Designing a nanobody against actin-related protein 2/3 complex subunit 3

The target is actin-related protein 2/3 complex subunit 3: MPAYHSTFLTEESADNRIVGNIVLLPIHSKFRGPAYTPEQEYDIVEEVLDLFRANSFFKNFDINGPADRLLIYGILFVSDCLSKLNKSVNYKEAVKVLNNLSLDSFSLPGDIGFPLNSYFQPPANRNEADLLRSYLQQFRQELADRLLSRIYAGDESTPSKYWLAFTKRRFMNTSL

The starting nanobody, numbered sequentially along its chain, is: EVQLVESGGGLVQAGGSLRLSCVASGILNEYAPMAWYRQPPGNERDWVATIVRILTNYADSVKGRFTVSRDNAKNTLYLQMNSLEPEDTATYYCWDDYYEIWGQGTLVTVSS

Here is the predicted structure of the unmutated complex.
Amino acid sequence: MPAYHSTFLTEESADNRIVGNIVLLPIHSKFRGPAYTPEQEYDIVEEVLDLFRANSFFKNFDINGPADRLLIYGILFVSDCLSKLNKSVNYKEAVKVLNNLSLDSFSLPGDIGFPLNSYFQPPANRNEADLLRSYLQQFRQELADRLLSRIYAGDESTPSKYWLAFTKRRFMNTSL
Amino acid sequence: EVQLVESGGGLVQAGGSLRLSCVASGILNEYAPMAWYRQPPGNERDWVATIVRILTNYADSVKGRFTVSRDNAKNTLYLQMNSLEPEDTATYYCWDDYYEIWGQGTLVTVSS
Repeated sequence: MPAYHSTFLTEESADNRIVGNIVLLPIHSKFRGPAYTPEQEYDIVEEVLDLFRANSFFKNFDINGPADRLLIYGILFVSDCLSKLNKSVNYKEAVKVLNNLSLDSFSLPGDIGFPLNSYFQPPANRNEADLLRSYLQQFRQELADRLLSRIYAGDESTPSKYWLAFTKRRFMNTSL
Repeated sequence: EVQLVESGGGLVQAGGSLRLSCVASGILNEYAPMAWYRQPPGNERDWVATIVRILTNYADSVKGRFTVSRDNAKNTLYLQMNSLEPEDTATYYCWDDYYEIWGQGTLVTVSS
């Protein structure tokens, strides 16, 4: 079964911003940050969450472009979020845990601690690094918020076992 | 608990069409993938198509000929198979990733 690639093609928009080899796709967000608002309801945040389970089995992922890199980053972040949760954590506790994680400092492409530096290019300059960091901050916050809604949709006292089953898996054999 | 029942298989001539259904006895989770697999006679089970939310993906051998869809109101997954070829002959199985269950299968035979 082939890996599921991002459906967001960068060739379709003159407004696509690229930092290194990652595209900063528009997202619907309640969090402050530099992301544009998309015209379509379906955004990359939803796509990450929809494809997370389907792609979590792959240790190798053939990257088809800059949108796939953003998808990869998102999947790794969701995996990190799930690693902070267990069956004893209720919704209110999970919100605190994932808010802290989403706001925690993180590495960028080019940093020694960044996973998959062989596939990602660093920002060209400080201004681009600042933009990427601000975008990824917003992206992480939005992912965490929507992930919480999916994990606890049926029961705020107990997280979905379906989502937690992935805490033992390593997409692309790595973590953020 | 939840069971999947496939139907719509049968004998069809090459070039023909069939629509397979997979009905779940419980509520489907639209945020989890569902898939079609097929097992040709004497072979292993091969992946055919997957759907999650609005996203679909297909094996190269069926792209453009097969369409997977889901009707959440009816707890039913569909596979529309067009331009059928003898090599499409197989038992077709439904998979639900949320419940991690298989259906019993439905046989499709494509004659020349």

Every structure and outcome here reflects how a computer model sees the interface, and none comes from a lab measurement.

The first candidate makes the swap P33L in CDR1 and outperforms the starting design in silico. The proline only grazes target R53, A54 and Y162, whereas the leucine rests against A54. Its longer hydrophobic side chain probably fills that space better, although binder D97 loses a hydrogen bond to target Y162. This candidate becomes the current lead.

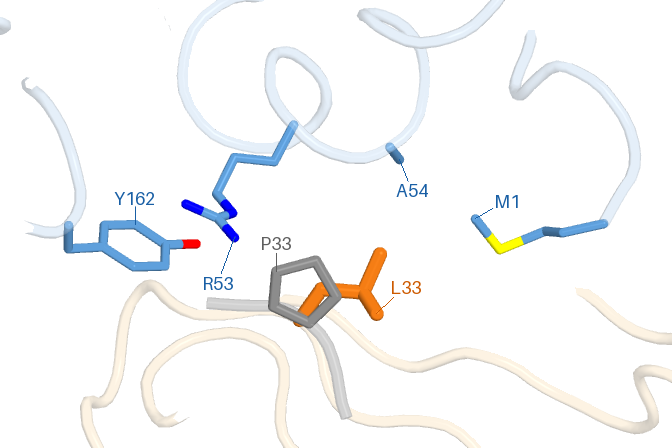
P33L near target M1, R53, A54 and Y162, with the old side chain gray, the new one orange and target residues blue. These views use one predicted model apiece and draw its polar contacts as dashes; a bond that most other predictions lack is treated as absent in the text.

Combining R53Y in CDR2 with D97H in CDR3 scores far below the current lead, and the model finds no reliable binding arrangement. Both chains have an R53. The binder's forms salt bridges with target E46 and D50, while the target's pairs with binder D97. The swaps remove both charged binder partners, a plausible cause, though their effects cannot be separated.

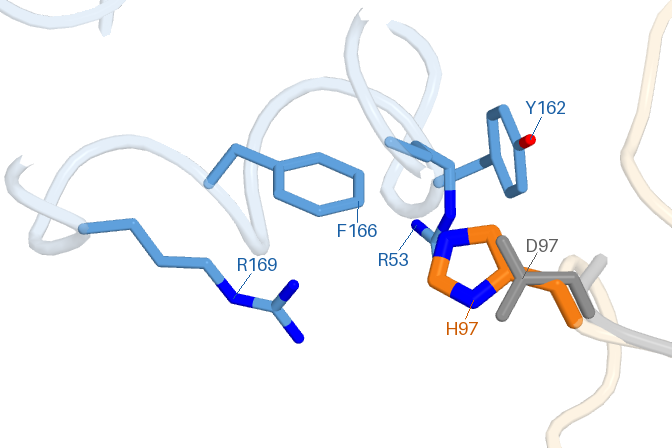
D97H, with the variant laid onto the earlier design's pose, near target R53, Y162, F166 and R169.

With D97E alone, predicted affinity is lower. The glutamate keeps the salt bridge to target R53 and adds a hydrogen bond to Y162, but gives up the aspartate's packing and backbone hydrogen bond with that arginine. Binder E100 also loses its salt bridge to it, while L33 picks up target M1. In this setting, the extra methylene may disturb the arrangement around the arginine.

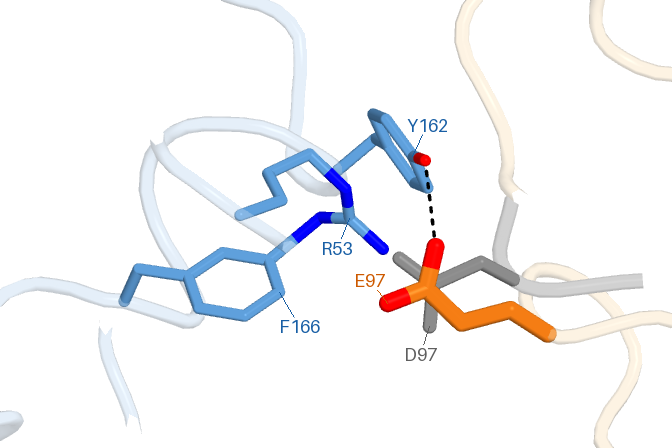
D97E beside target R53, Y162 and F166.

Pairing D97E with N29D in CDR1 is computed to be strongly unfavorable. E97 lies against target R53, forms a salt bridge with it and hydrogen-bonds to Y162, while position 29 has no lasting target contact before or after. The drop exceeds that of D97E alone, suggesting an added cost from N29D that the contacts do not explain.

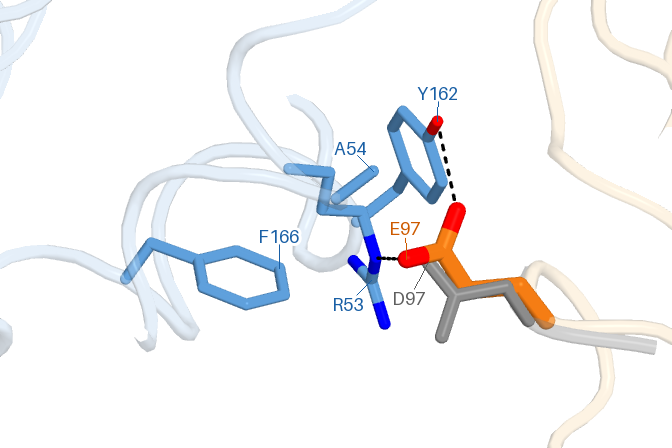
D97E among target R53, A54, Y162 and F166.

Y98F in CDR3 scores about level with the current lead. Either ring lies against target Y162, so the hydroxyl seems dispensable here, even though neighboring D97 loses its packing and backbone hydrogen bond with target R53. The lead keeps its tyrosine.

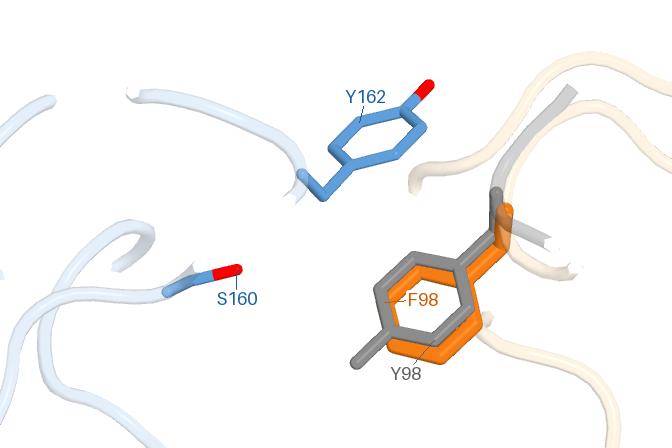
Y98F next to target S160 and Y162.

The CDR2 swap V52S underperforms by a wide margin in silico, leaving the nanobody without a dependable placement. Valine sits against target D50, the same residue that binder R53 engages. Serine is smaller and polar, and probably cannot supply that close packing.

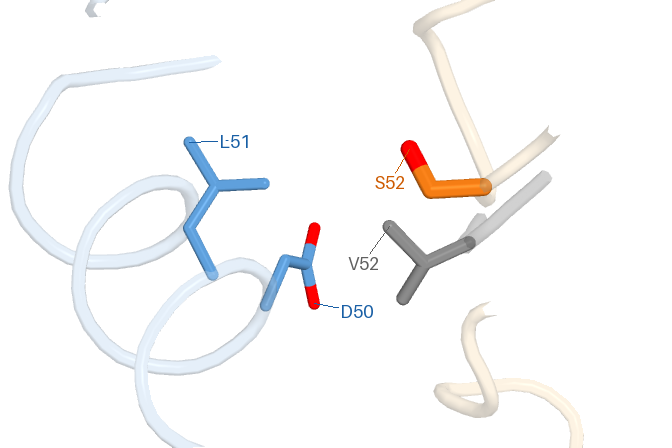
V52S near target D50 and L51.

R53L together with E100D in CDR3 also scores far below the current lead, with no trustworthy complex predicted. Leucine cannot replace binder R53's salt bridges to target E46 and D50, and aspartate shortens the side chain that reached target R53. Either could matter, although the earlier replacement of binder R53 fared similarly.

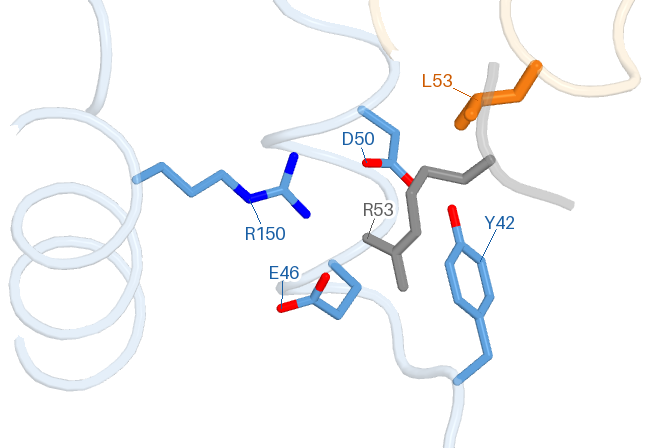
R53L among target Y42, E46, D50 and R150.

Predicted affinity is much lower for Y31L in CDR1 combined with L55K in CDR2, and the model cannot settle on a binding mode. In the lead, Y31 lies against target R150, and L55 against target Y42 and L51. Losing an aromatic face beside an arginine could be costly, as could putting a charge on a hydrophobic patch.

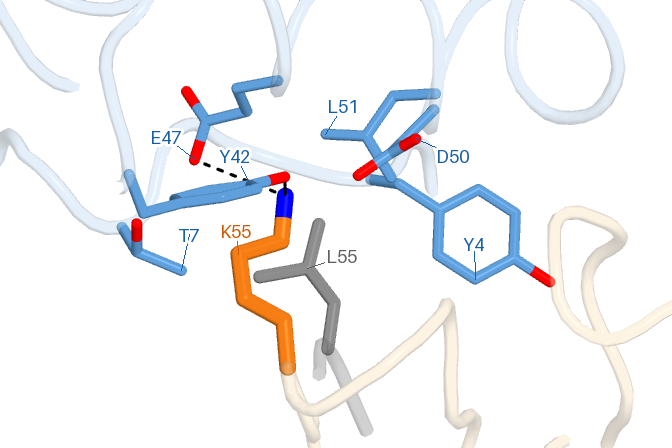
L55K with target Y4, T7, Y42, E47, D50 and L51.

The candidate carrying A32G in CDR1 and N57M in CDR2 scores above the current lead. Glycine gives up the alanine's contact with target Y162, while methionine keeps the asparagine's contact with target Y4. Binder L33 now reaches Y4 too, and Y37 and W95 take over from W47 against target M1. Meanwhile, target R53 loses its packing with D97 and its salt bridge with E100. Better hydrophobic packing around the target's N-terminus may explain the gain, but neither swap can claim it alone. Both enter the current lead.

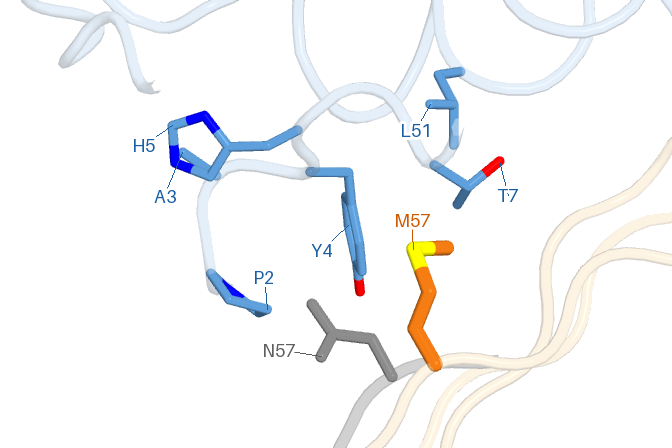
N57M beside target P2, A3, Y4, H5, T7 and L51.

On this background, D97E leaves predicted affinity essentially unchanged. The salt bridge to target R53 persists, and packing on that arginine plus a hydrogen bond to Y162 replace the backbone hydrogen bond. Binder Y37 slips away from target M1. A swap that was costly earlier is now neutral, perhaps because the packing and the E100 salt bridge it disrupted are already gone. The lead stays as it is.

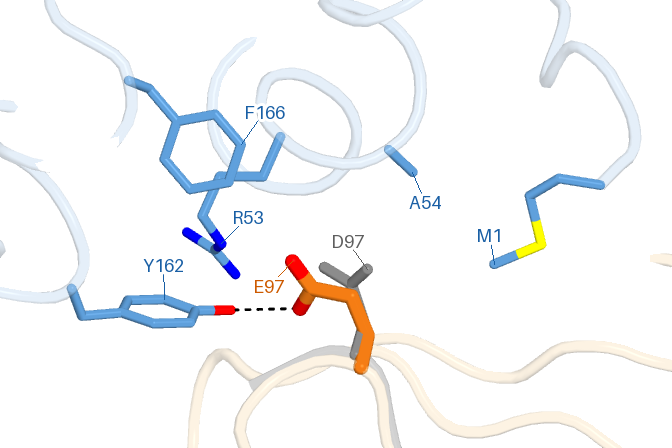
D97E with target M1, R53, A54, Y162 and F166.

V52I is computed to be unfavorable. Isoleucine still touches target D50, and binder E100 regains its salt bridge to target R53, so the contacts offer no clear explanation. Taken with the serine result, this suggests a space that closely fits valine.

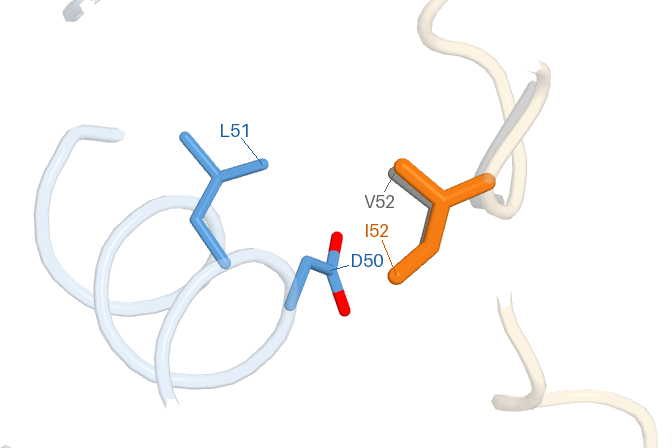
V52I beside target D50 and L51.

Two CDR2 swaps, T50I and R53Y, together score far below the current lead and yield no credible docked structure. Binder T50 both touches and hydrogen-bonds to target Y4, and isoleucine has no hydroxyl to offer. Tyrosine again removes the charge facing target E46 and D50. Both losses are plausible causes.

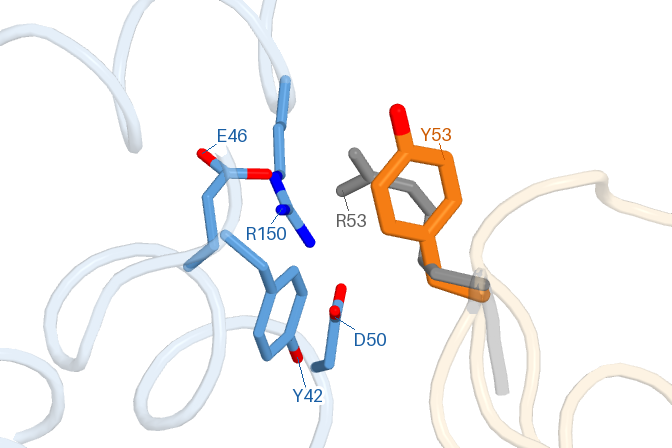
R53Y, with the variant laid onto the earlier design's pose, near target Y42, E46, D50 and R150.

Changing CDR3 with D97P and Y98L gives a much lower predicted affinity. Proline has neither a charge nor a backbone NH, and it touches target F57 in place of the salt bridge and backbone hydrogen bond with target R53. Leucine contacts target Y162 and F166, binder R53 comes against target R150, and L33 leaves target Y4. The new contacts apparently do not make up for those lost, though the swaps cannot be judged separately.

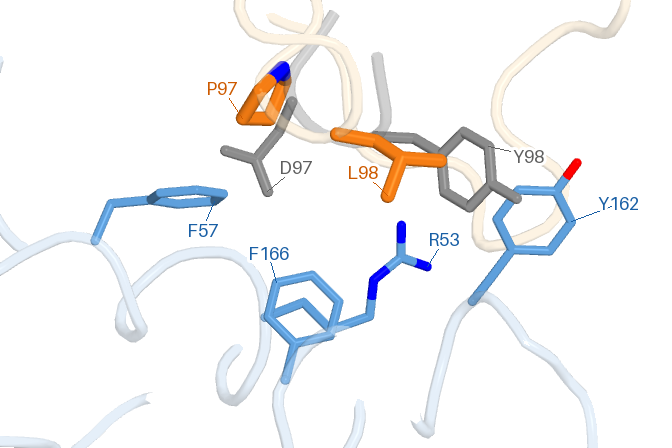
Y98L and D97P, with the old binder laid onto the new pose, near target R53, F57, Y162 and F166.

Y31K with T50Q underperforms heavily in silico, and the nanobody's position becomes uncertain. Lysine puts a positive charge where the tyrosine lay against target R150, which could cause repulsion. Glutamine is polar like threonine, but may be too long to preserve the hydrogen bond to target Y4.

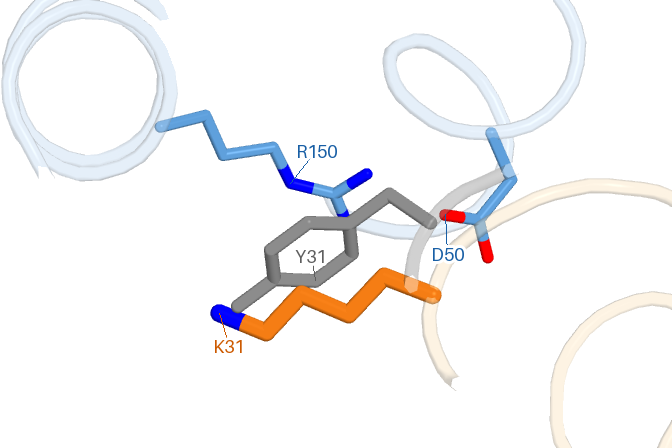
Y31K near target D50 and R150.

The conservative CDR2 swap I54L scores below the current lead. Isoleucine rests on target Y42, whereas leucine holds no consistent target contact, and the return of binder E100's salt bridge to target R53 does not compensate. The two side chains are isomers, so the position of the branch probably matters.

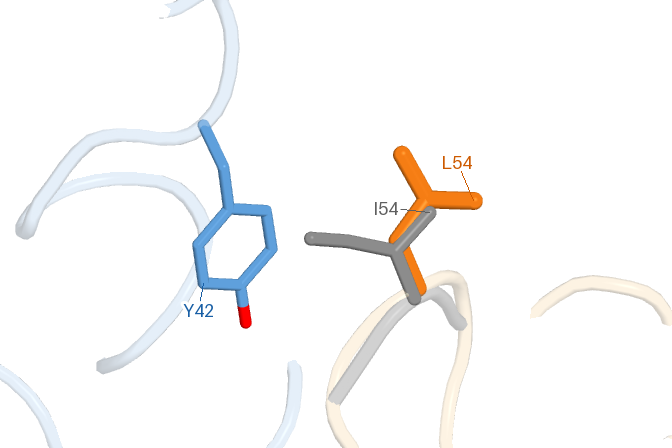
I54L next to target Y42.

M57F combined with D97E outperforms the current lead in silico by a large margin. Where methionine touched only target Y4, the phenylalanine reaches Y4, T7 and L51. E97 keeps the salt bridge to target R53 and trades the backbone hydrogen bond for packing, while binder Y37 loses target M1. Since D97E alone was neutral on this same lead, the gain most likely comes from the ring filling out a hydrophobic patch. Both swaps are kept.

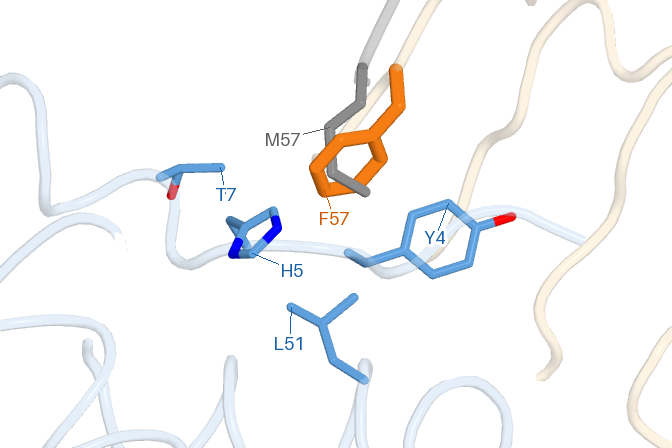
M57F among target Y4, H5, T7 and L51.

This candidate is the best overall, with a confidently modelled interface and a predicted affinity far above that of the start. It carries A32G, P33L, N57F and D97E: EVQLVESGGGLVQAGGSLRLSCVASGILNEYGLMAWYRQPPGNERDWVATIVRILTFYADSVKGRFTVSRDNAKNTLYLQMNSLEPEDTATYYCWDEYYEIWGQGTLVTVSS

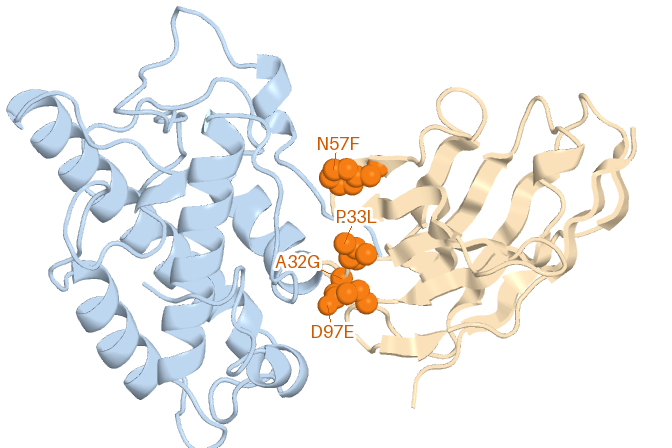
The whole final complex, with the target pale blue, the binder pale orange and side chains that differ from the start as orange spheres.

The predictions favor a binder that covers the target's N-terminal region and the nearby patch formed by Y42 and L51 with well-fitted hydrophobic side chains. In the nanobody, that means phenylalanine at 57, leucine at 33 and 55, and isoleucine at 54, with W47 and W95 against target P2 and M1. A small hydroxyl-bearing residue at binder position 50 suits target Y4, and valine at 52 suits target D50.

They also favor matched charges: arginine at binder position 53 for target E46 and D50, and an acid at 97 for target R53, with the choice of aspartate or glutamate depending on context. Aromatic rings at binder positions 31 and 98 lie against target R150 and Y162. In the final model, Y98 also hydrogen-bonds to target S160 and, through the backbone, to target R53, while Y99 joins it against Y162.

The swaps to avoid, by these predictions, are those that shrink or enlarge V52 or move the branch of I54. Removing the charge at 53 or 97, replacing T50, putting lysine at 31 or 55, and adding an acid at 29 also look risky, although each appears only alongside another swap.